Interviewer: The target is a putative hemerythrin-like metal-binding domain-containing protein from Terasakiella, possibly just one domain: MIEISWAYKKHSVGNDKLDEQHKMLLNLINQLFVQSSVLVNPEHDKGYGFILDALMKYVDGHLAYEESLLEQIGYADLDNHKIAHQKFLDKVQSLSLESADEGLKKDLVHFLMNWWENHIMTEDMKYKPFVEALSN

The starting binder is a nanobody: QVQLQESGGGLVQSGGSLRLSCAASRNILIFDSIGWYRQAPGNQRELVASISFFGDTNYVDSVKGRFTISRDIAENTVYLQMNSLNPEDTAVYYCKGELTYKGRRTDYWGKGTQVTVSS

Structure prediction before any mutation:
């Protein structure tokens, strides 16, 4: 597995604030990958744990911001978008409760990387025409 | 371990500029907030500027328009650009990181860097 790089033509949803948040999420996922790839540390290294907690806070904040923006503009498919977000959160919670095992840490990282790109390119791209029209 | 190290302090004439750096030993995105505080002799330590996890900034009124907090996530560093300095800005400047982990908040402080503004 290799890190995902931001590609504007592929990943931009046409809104600078949302793109910035997607880039920050990607940074945290790649950092979690680095921490998961690892040397066993006998001194209770909390690096993975700190990054995972930061990731969860960022995800909560990002999803809330995105849903609020889509609500403000009257995005018709918002309820389905929220369902996709909730399924993601449920899966992350399930995998993170079991991530003490190194195999499960890699499963979580794989899930996050795949979700980040697929969600942007499918569900987020559906709203792109509507958010491109916003003045910032 | 989580550590913060300030640098960039020194002696500067009134009207001058300095840039302070706060280097973190871990990814700065683990912090809920990172801020600069200062303490002049005989005074309580006071907030100067802070930057939140999401990049939102806050300033005390006495430095608005003169000081700018910023960060470089790739370098794990937070900066305080201080312009139009006056003698009232003389203090030891401290970096503080606020980290919440498993529901418990911990504050991490640097050792401080002296800023002295002469007339």
């Amino acid at each position: 597995m290799i890190e995902i790089s931001w590609a504007y033509k592929k990943h931009s949803v046409g809104n600078d604030k949302l793109d910035e948040q997607h880039k920050m999420l990607l940074n945290l996922i790649n950092q979690l990958f680095v921490q998961s790839s690892v040397l066993v540390n006998p001194e209770h290294d909390k690096g993975y744990g700190f990054i995972l907690d930061a990731l969860m806070k960022y995800v909560d904040g990002h999803l809330a911001y995105e849903e609020s923006l889509l609500e403000q503009i009257g995005y018709a498919d918002l309820d389905n978008h929220k369902i996709a977000h909730q399924k993601f959160l449920d899966k992350v919670q399930s995998l993170s409760l079991e991530s003490a095992d190194e195999g499960l840490k890699k499963d979580l990282v794989h899930f996050l990387m795949n979700w980040w790109e697929n969600h942007i390119m499918t569900e987020d791209m559906k709203y792109k025409p509507f958010v491109e029209a916003l003045s910032n | 371990q989580v550590q913060l190290q300030e640098s960039g302090g020194g002696l500067v004439q009134s009207g001058g500029s300095l840039r302070l750096s706060c280097a973190a030993s871990r990814n700065i995105l683990i912090f809920d907030s990172i801020g600069w505080y200062r303490q002049a002799p005989g005074n309580q330590r006071e907030l100067v500027a802070s930057i939140s996890f999401f990049g939102d900034t806050n300033y005390v009124d006495s430095v608005k328009g003169r000081f700018t907090i910023s960060r470089d996530i790739a370098e794990n560093t937070v900066y305080l650009q201080m312009n139009s300095l006056n003698p009232e800005d003389t203090a030891v400047y401290y970096c503080k990181g606020e980290l919440t982990y498993k529901g418990r908040r911990t504050d991490y402080w640097g050792k401080g860097t002296q800023v002295t503004v002469s007339s």

Where does it sit?

Designer: On a mostly helical surface including the target's M24, F50, D53, K57 and Y58. Numbering is sequential along each chain, not by antibody convention. These structures and binding effects may be plausible, but all are computed, not measured. Mutations go into the template, the best design so far.

Interviewer: Binder R26 pairs with target D45, F54 touches target Y58 and G61, and T100's backbone bonds to target K57. Hypothetically, would R26M/F54L/T100D make binding worse or better?

Designer: Neither, so the template stays. M26 trades the salt bridge for target I51, perhaps an even exchange, while L54 and D100 keep their predecessors' contacts.

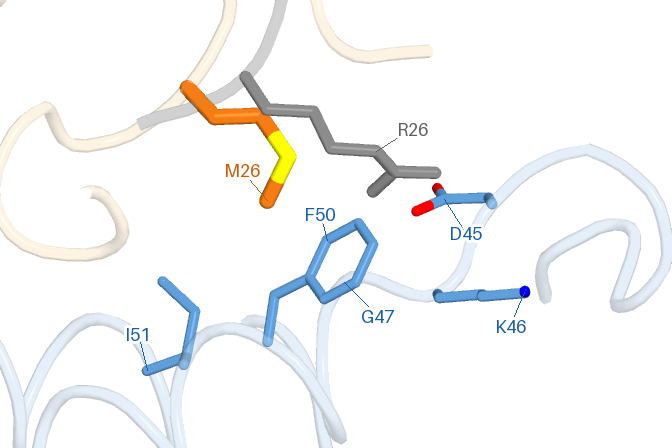
R26M near target D45, F50 and I51, with the old side chain gray, the new orange and target residues blue. These views use one predicted model apiece and draw its polar contacts as dashes; the discussion ignores those that don't recur across predictions.

Interviewer: In CDR3, the backbones of T100 and K102 bond to target K57 and D53; T106 has no steady partner. Does T100K/K102R/T106Y reduce affinity?

Designer: Yes, sharply, in the prediction. No reliable pose emerges. Target K57 may repel the new K100.

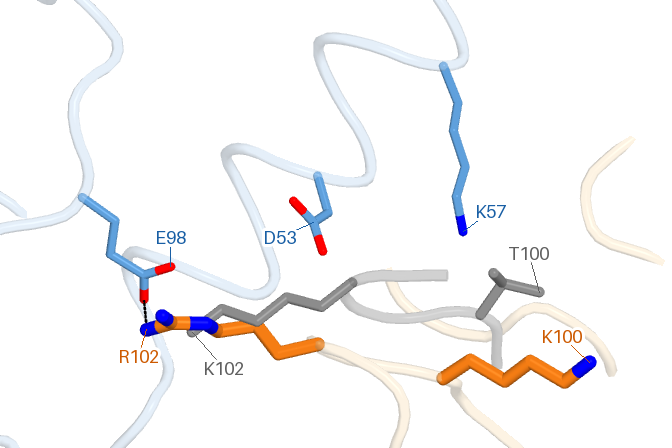
T100K/K102R near target D53 and K57.

Interviewer: Binder N27, F53 and Y101 touch target I51, Y58 and F50, respectively. How does N27T/F53Y/Y101K look?

Designer: Poor; predicted binding deteriorates greatly. Without a dependable structure, no single mutation can be blamed.

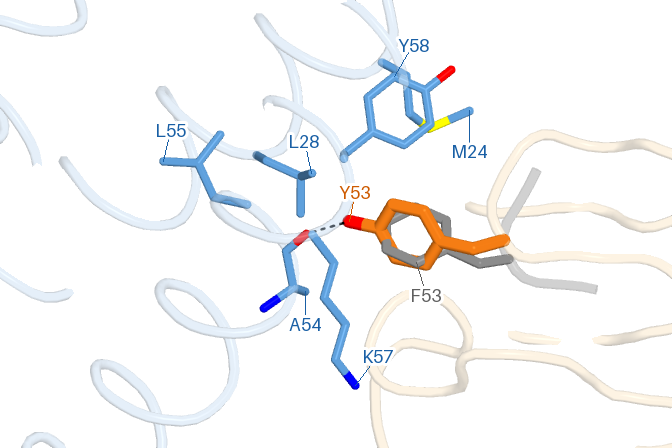
F53Y near target A54 and Y58.

Interviewer: Binder Y101 also meets target K46, G49 and D53. Would N27R/Y101V be worse or better?

Designer: Far worse, computationally, with placement uncertain. Valine may be too short to cover that patch.

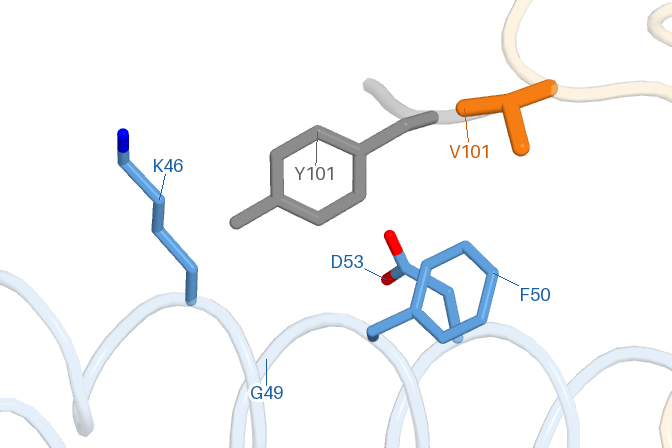
Y101V near target K46, G49, F50 and D53.

Interviewer: Like R26, binder D32 forms a salt bridge, in its case with target K57. Does R26L/D32Q/K102R reduce affinity?

Designer: No, predicted affinity stays about level. Q32 and R102 disengage, but L26 touches target F50 and I51, and framework I73 reaches target N27, possibly compensating.

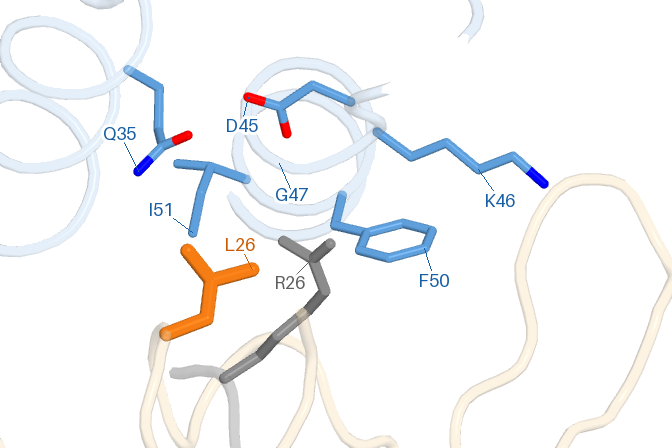
R26L near target D45, F50 and I51.

Interviewer: Binder I30 rests against target F50, while D32 and T100 hold target K57. How does I30M/D32M/T100F look?

Designer: Poor; modelled binding deteriorates. The binder shifts, M30 meets target M24, and M32 and F100 largely release K57, probably removing an anchor.

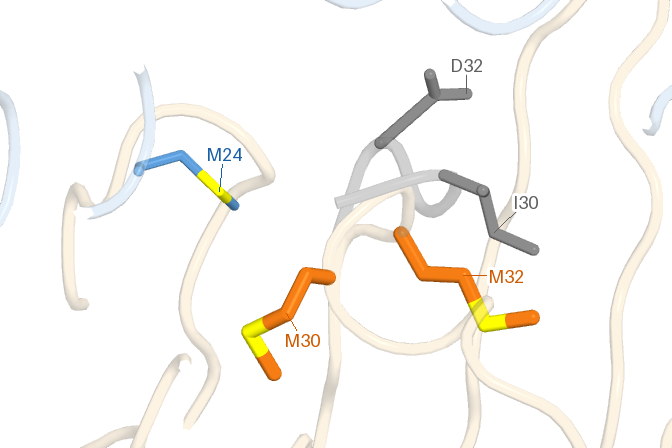
I30M/D32M near target M24, with the binders overlaid.

Interviewer: CDR1's L29 contacts target M24 and L28; CDR2's F54 contacts target Y58 and G61. Would L29G/F54L hurt or help?

Designer: It is predicted to help, and becomes the template. G29 only grazes the target, but binder N27 now hydrogen-bonds to target N27, binder I28 reaches target M24, and L54's backbone bonds to target Q21. Glycine may let CDR1 settle closer, though its effect isn't isolated.

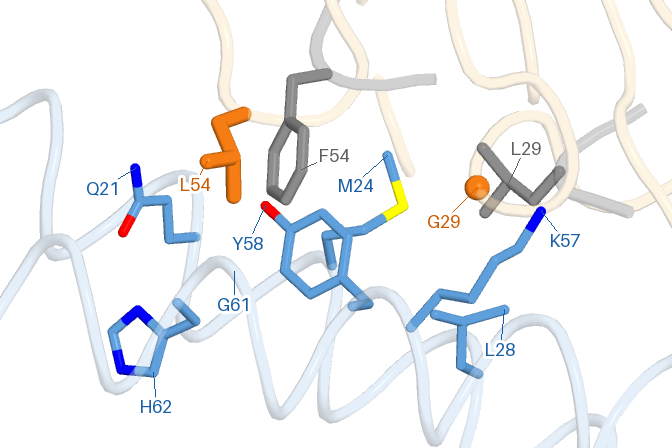
L29G/F54L near target Q21, M24, L28 and Y58.

Interviewer: Starting from that light G29 contact and L54's bond to target Q21, does G29P/L54R reduce affinity?

Designer: Yes, the predicted drop is large, with no trustworthy pose. Proline may constrain the loop, and arginine brings positive charge near target K57.

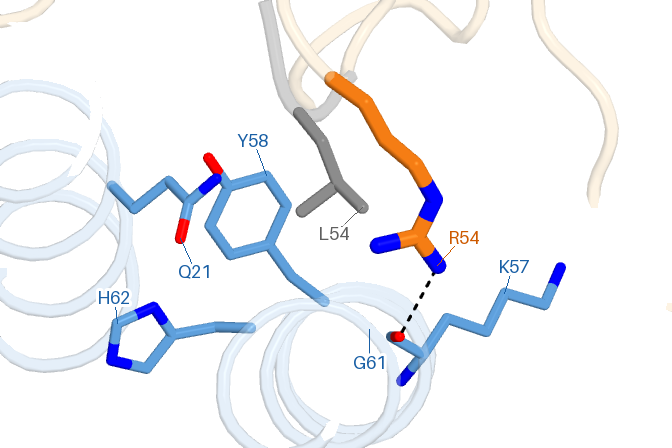
L54R near target Q21, K57 and Y58.

Interviewer: Binder N27, D32 and Y101 engage target N27, K57 and F50, respectively. How does N27K/D32W/Y101T look?

Designer: Very poor; predicted binding collapses and placement is unclear. Losing the asparagine's hydrogen bonds together with the salt bridge could explain it.

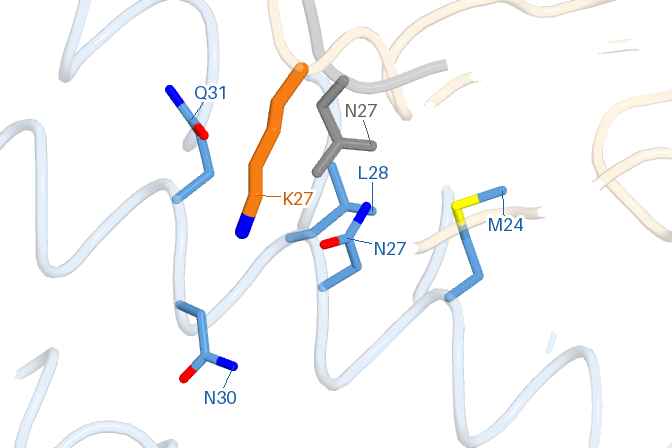
N27K near target N27 and Q31, overlaid on the template's pose.

Interviewer: Binder I28 touches target M24, D32 pairs with target K57, and L54 lies against target Y58. Is I28M/D32Y/L54D worse or better?

Designer: Much worse in the prediction, without a credible pose. Aspartate probably suits Y58's ring poorly, and tyrosine cannot form D32's salt bridge.

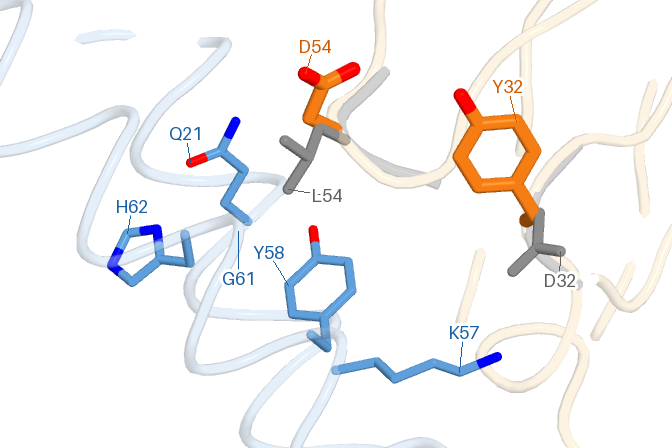
D32Y/L54D near target K57 and Y58, overlaid on the template's pose.

Interviewer: G29L/L54F/E98T restores the starting residues beside target M24 and Y58 and changes binder E98, which has no steady contact. Does it reduce affinity?

Designer: Yes, the computed loss is large. L29 and F54 regain their original contacts, but binder N27 loses its bond to the target's backbone, and binder D56 its salt bridge with target K17. Bulk may hinder seating, though E98T could contribute.

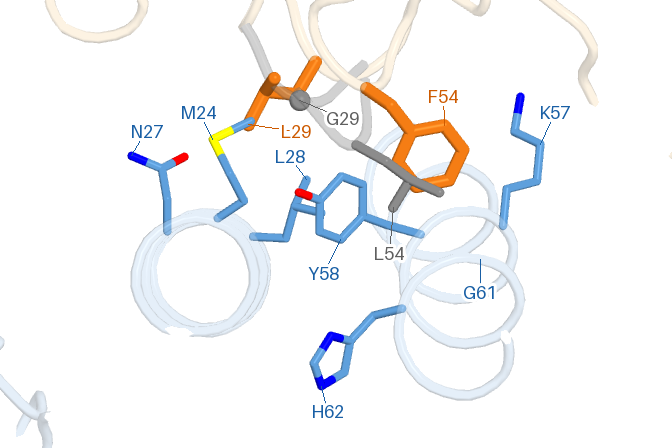
G29L/L54F near target M24, L28 and Y58.

Interviewer: Binder G29 skims target M24 and L28, and G55 skims target K17 and E20. How does G29E/G55Y look?

Designer: Poor; modelled binding falls steeply, with no settled pose. Either position may lack room for a large side chain.

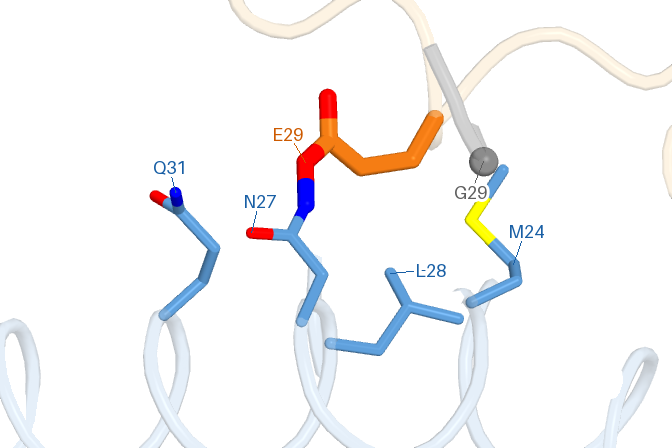
G29E near target M24 and L28.

Interviewer: Binder R26 now only brushes the target, T100 bonds to target K57, and Y101 touches target F50 and D53. Would R26M/T100D/Y101Q be worse or better?

Designer: Better, by prediction, so it becomes the template. M26 contacts target K46 and F50, D100 keeps the backbone bond, Q101 hydrogen-bonds to F50's backbone, and binder K102 pairs with target D53. The added polar contacts may help, but the mutations share the credit.

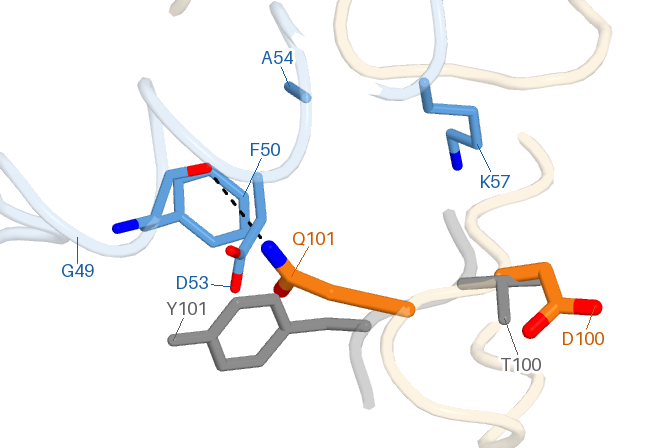
T100D/Y101Q near target F50, D53 and K57.

Interviewer: Binder D32 and D56 pair with target K57 and K17, and L54 bonds to target Q21. Does D32F/L54F/D56E reduce affinity?

Designer: Yes, greatly, as modelled. F54 adds contact with target H62, but F32 disengages and E56 hardly reaches K17. Losing those salt bridges likely matters.

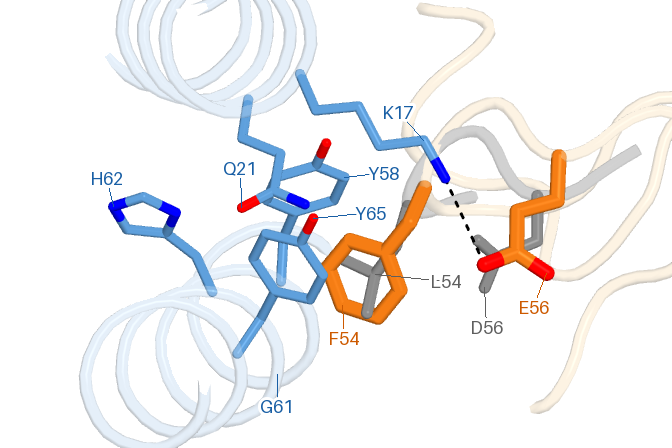
L54F/D56E near target K17, Y58 and H62.

Interviewer: Binder F53 touches target K57 and Y58, L99 touches target F50, and Q101 bonds to F50's backbone. How does F53Y/L99N/Q101R look?

Designer: Promising: predicted binding improves, making this the template. Y53 reaches target G61, N99 still touches F50, and R101 forms a salt bridge with target D53, plausibly helping. The earlier setback with F53Y may therefore reflect its companion mutations.

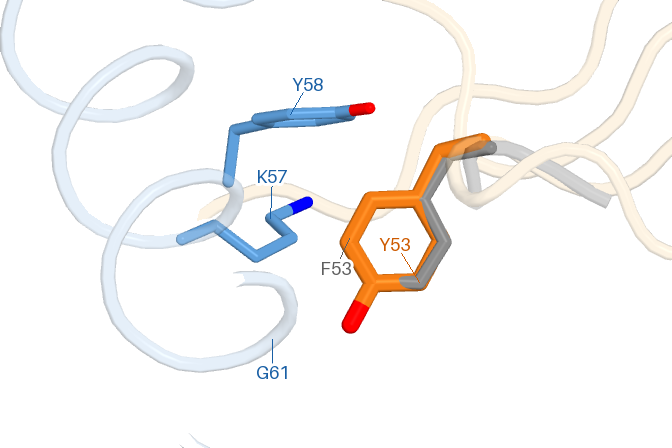
F53Y near target K57, Y58 and G61.

Interviewer: Which design is best overall?

Designer: That one, carrying R26M/L29G/F53Y/F54L/L99N/T100D/Y101R. It has a confidently modelled interface and is predicted to bind far better than the start: QVQLQESGGGLVQSGGSLRLSCAASMNIGIFDSIGWYRQAPGNQRELVASISYLGDTNYVDSVKGRFTISRDIAENTVYLQMNSLNPEDTAVYYCKGENDRKGRRTDYWGKGTQVTVSS

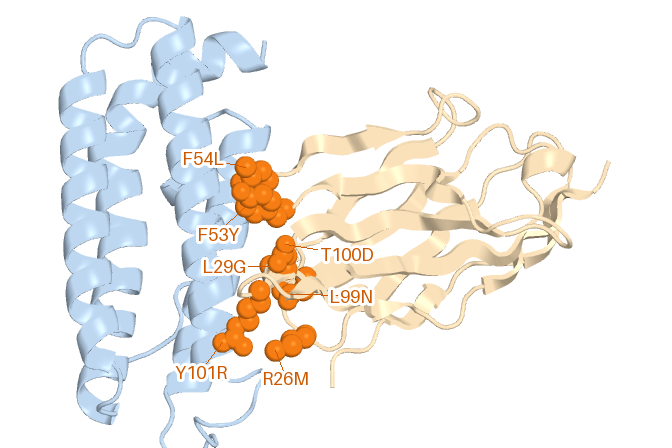
The final complex, target pale blue and binder pale orange, with changed side chains as orange spheres.

Interviewer: What does this target want?

Designer: The predictions favor hydrophobic binder residues at 26 and 30 against target F50, at 28 against M24, and leucine at 54 beside an aromatic 53 against Y58. They favor binder N27 bonding to target N27, with glycine at 29. Charges should be complementary: binder D32 and D56 for target K57 and K17, framework R71 for target E20, and R101 for target D53. Glutamine also suits 101, whereas designs with lysine, valine or threonine there fare badly.

The predictions disfavor replacing binder N27 or G29, aromatics at 32, and charge at 54. Since mutations always come in groups, each preference remains an inference.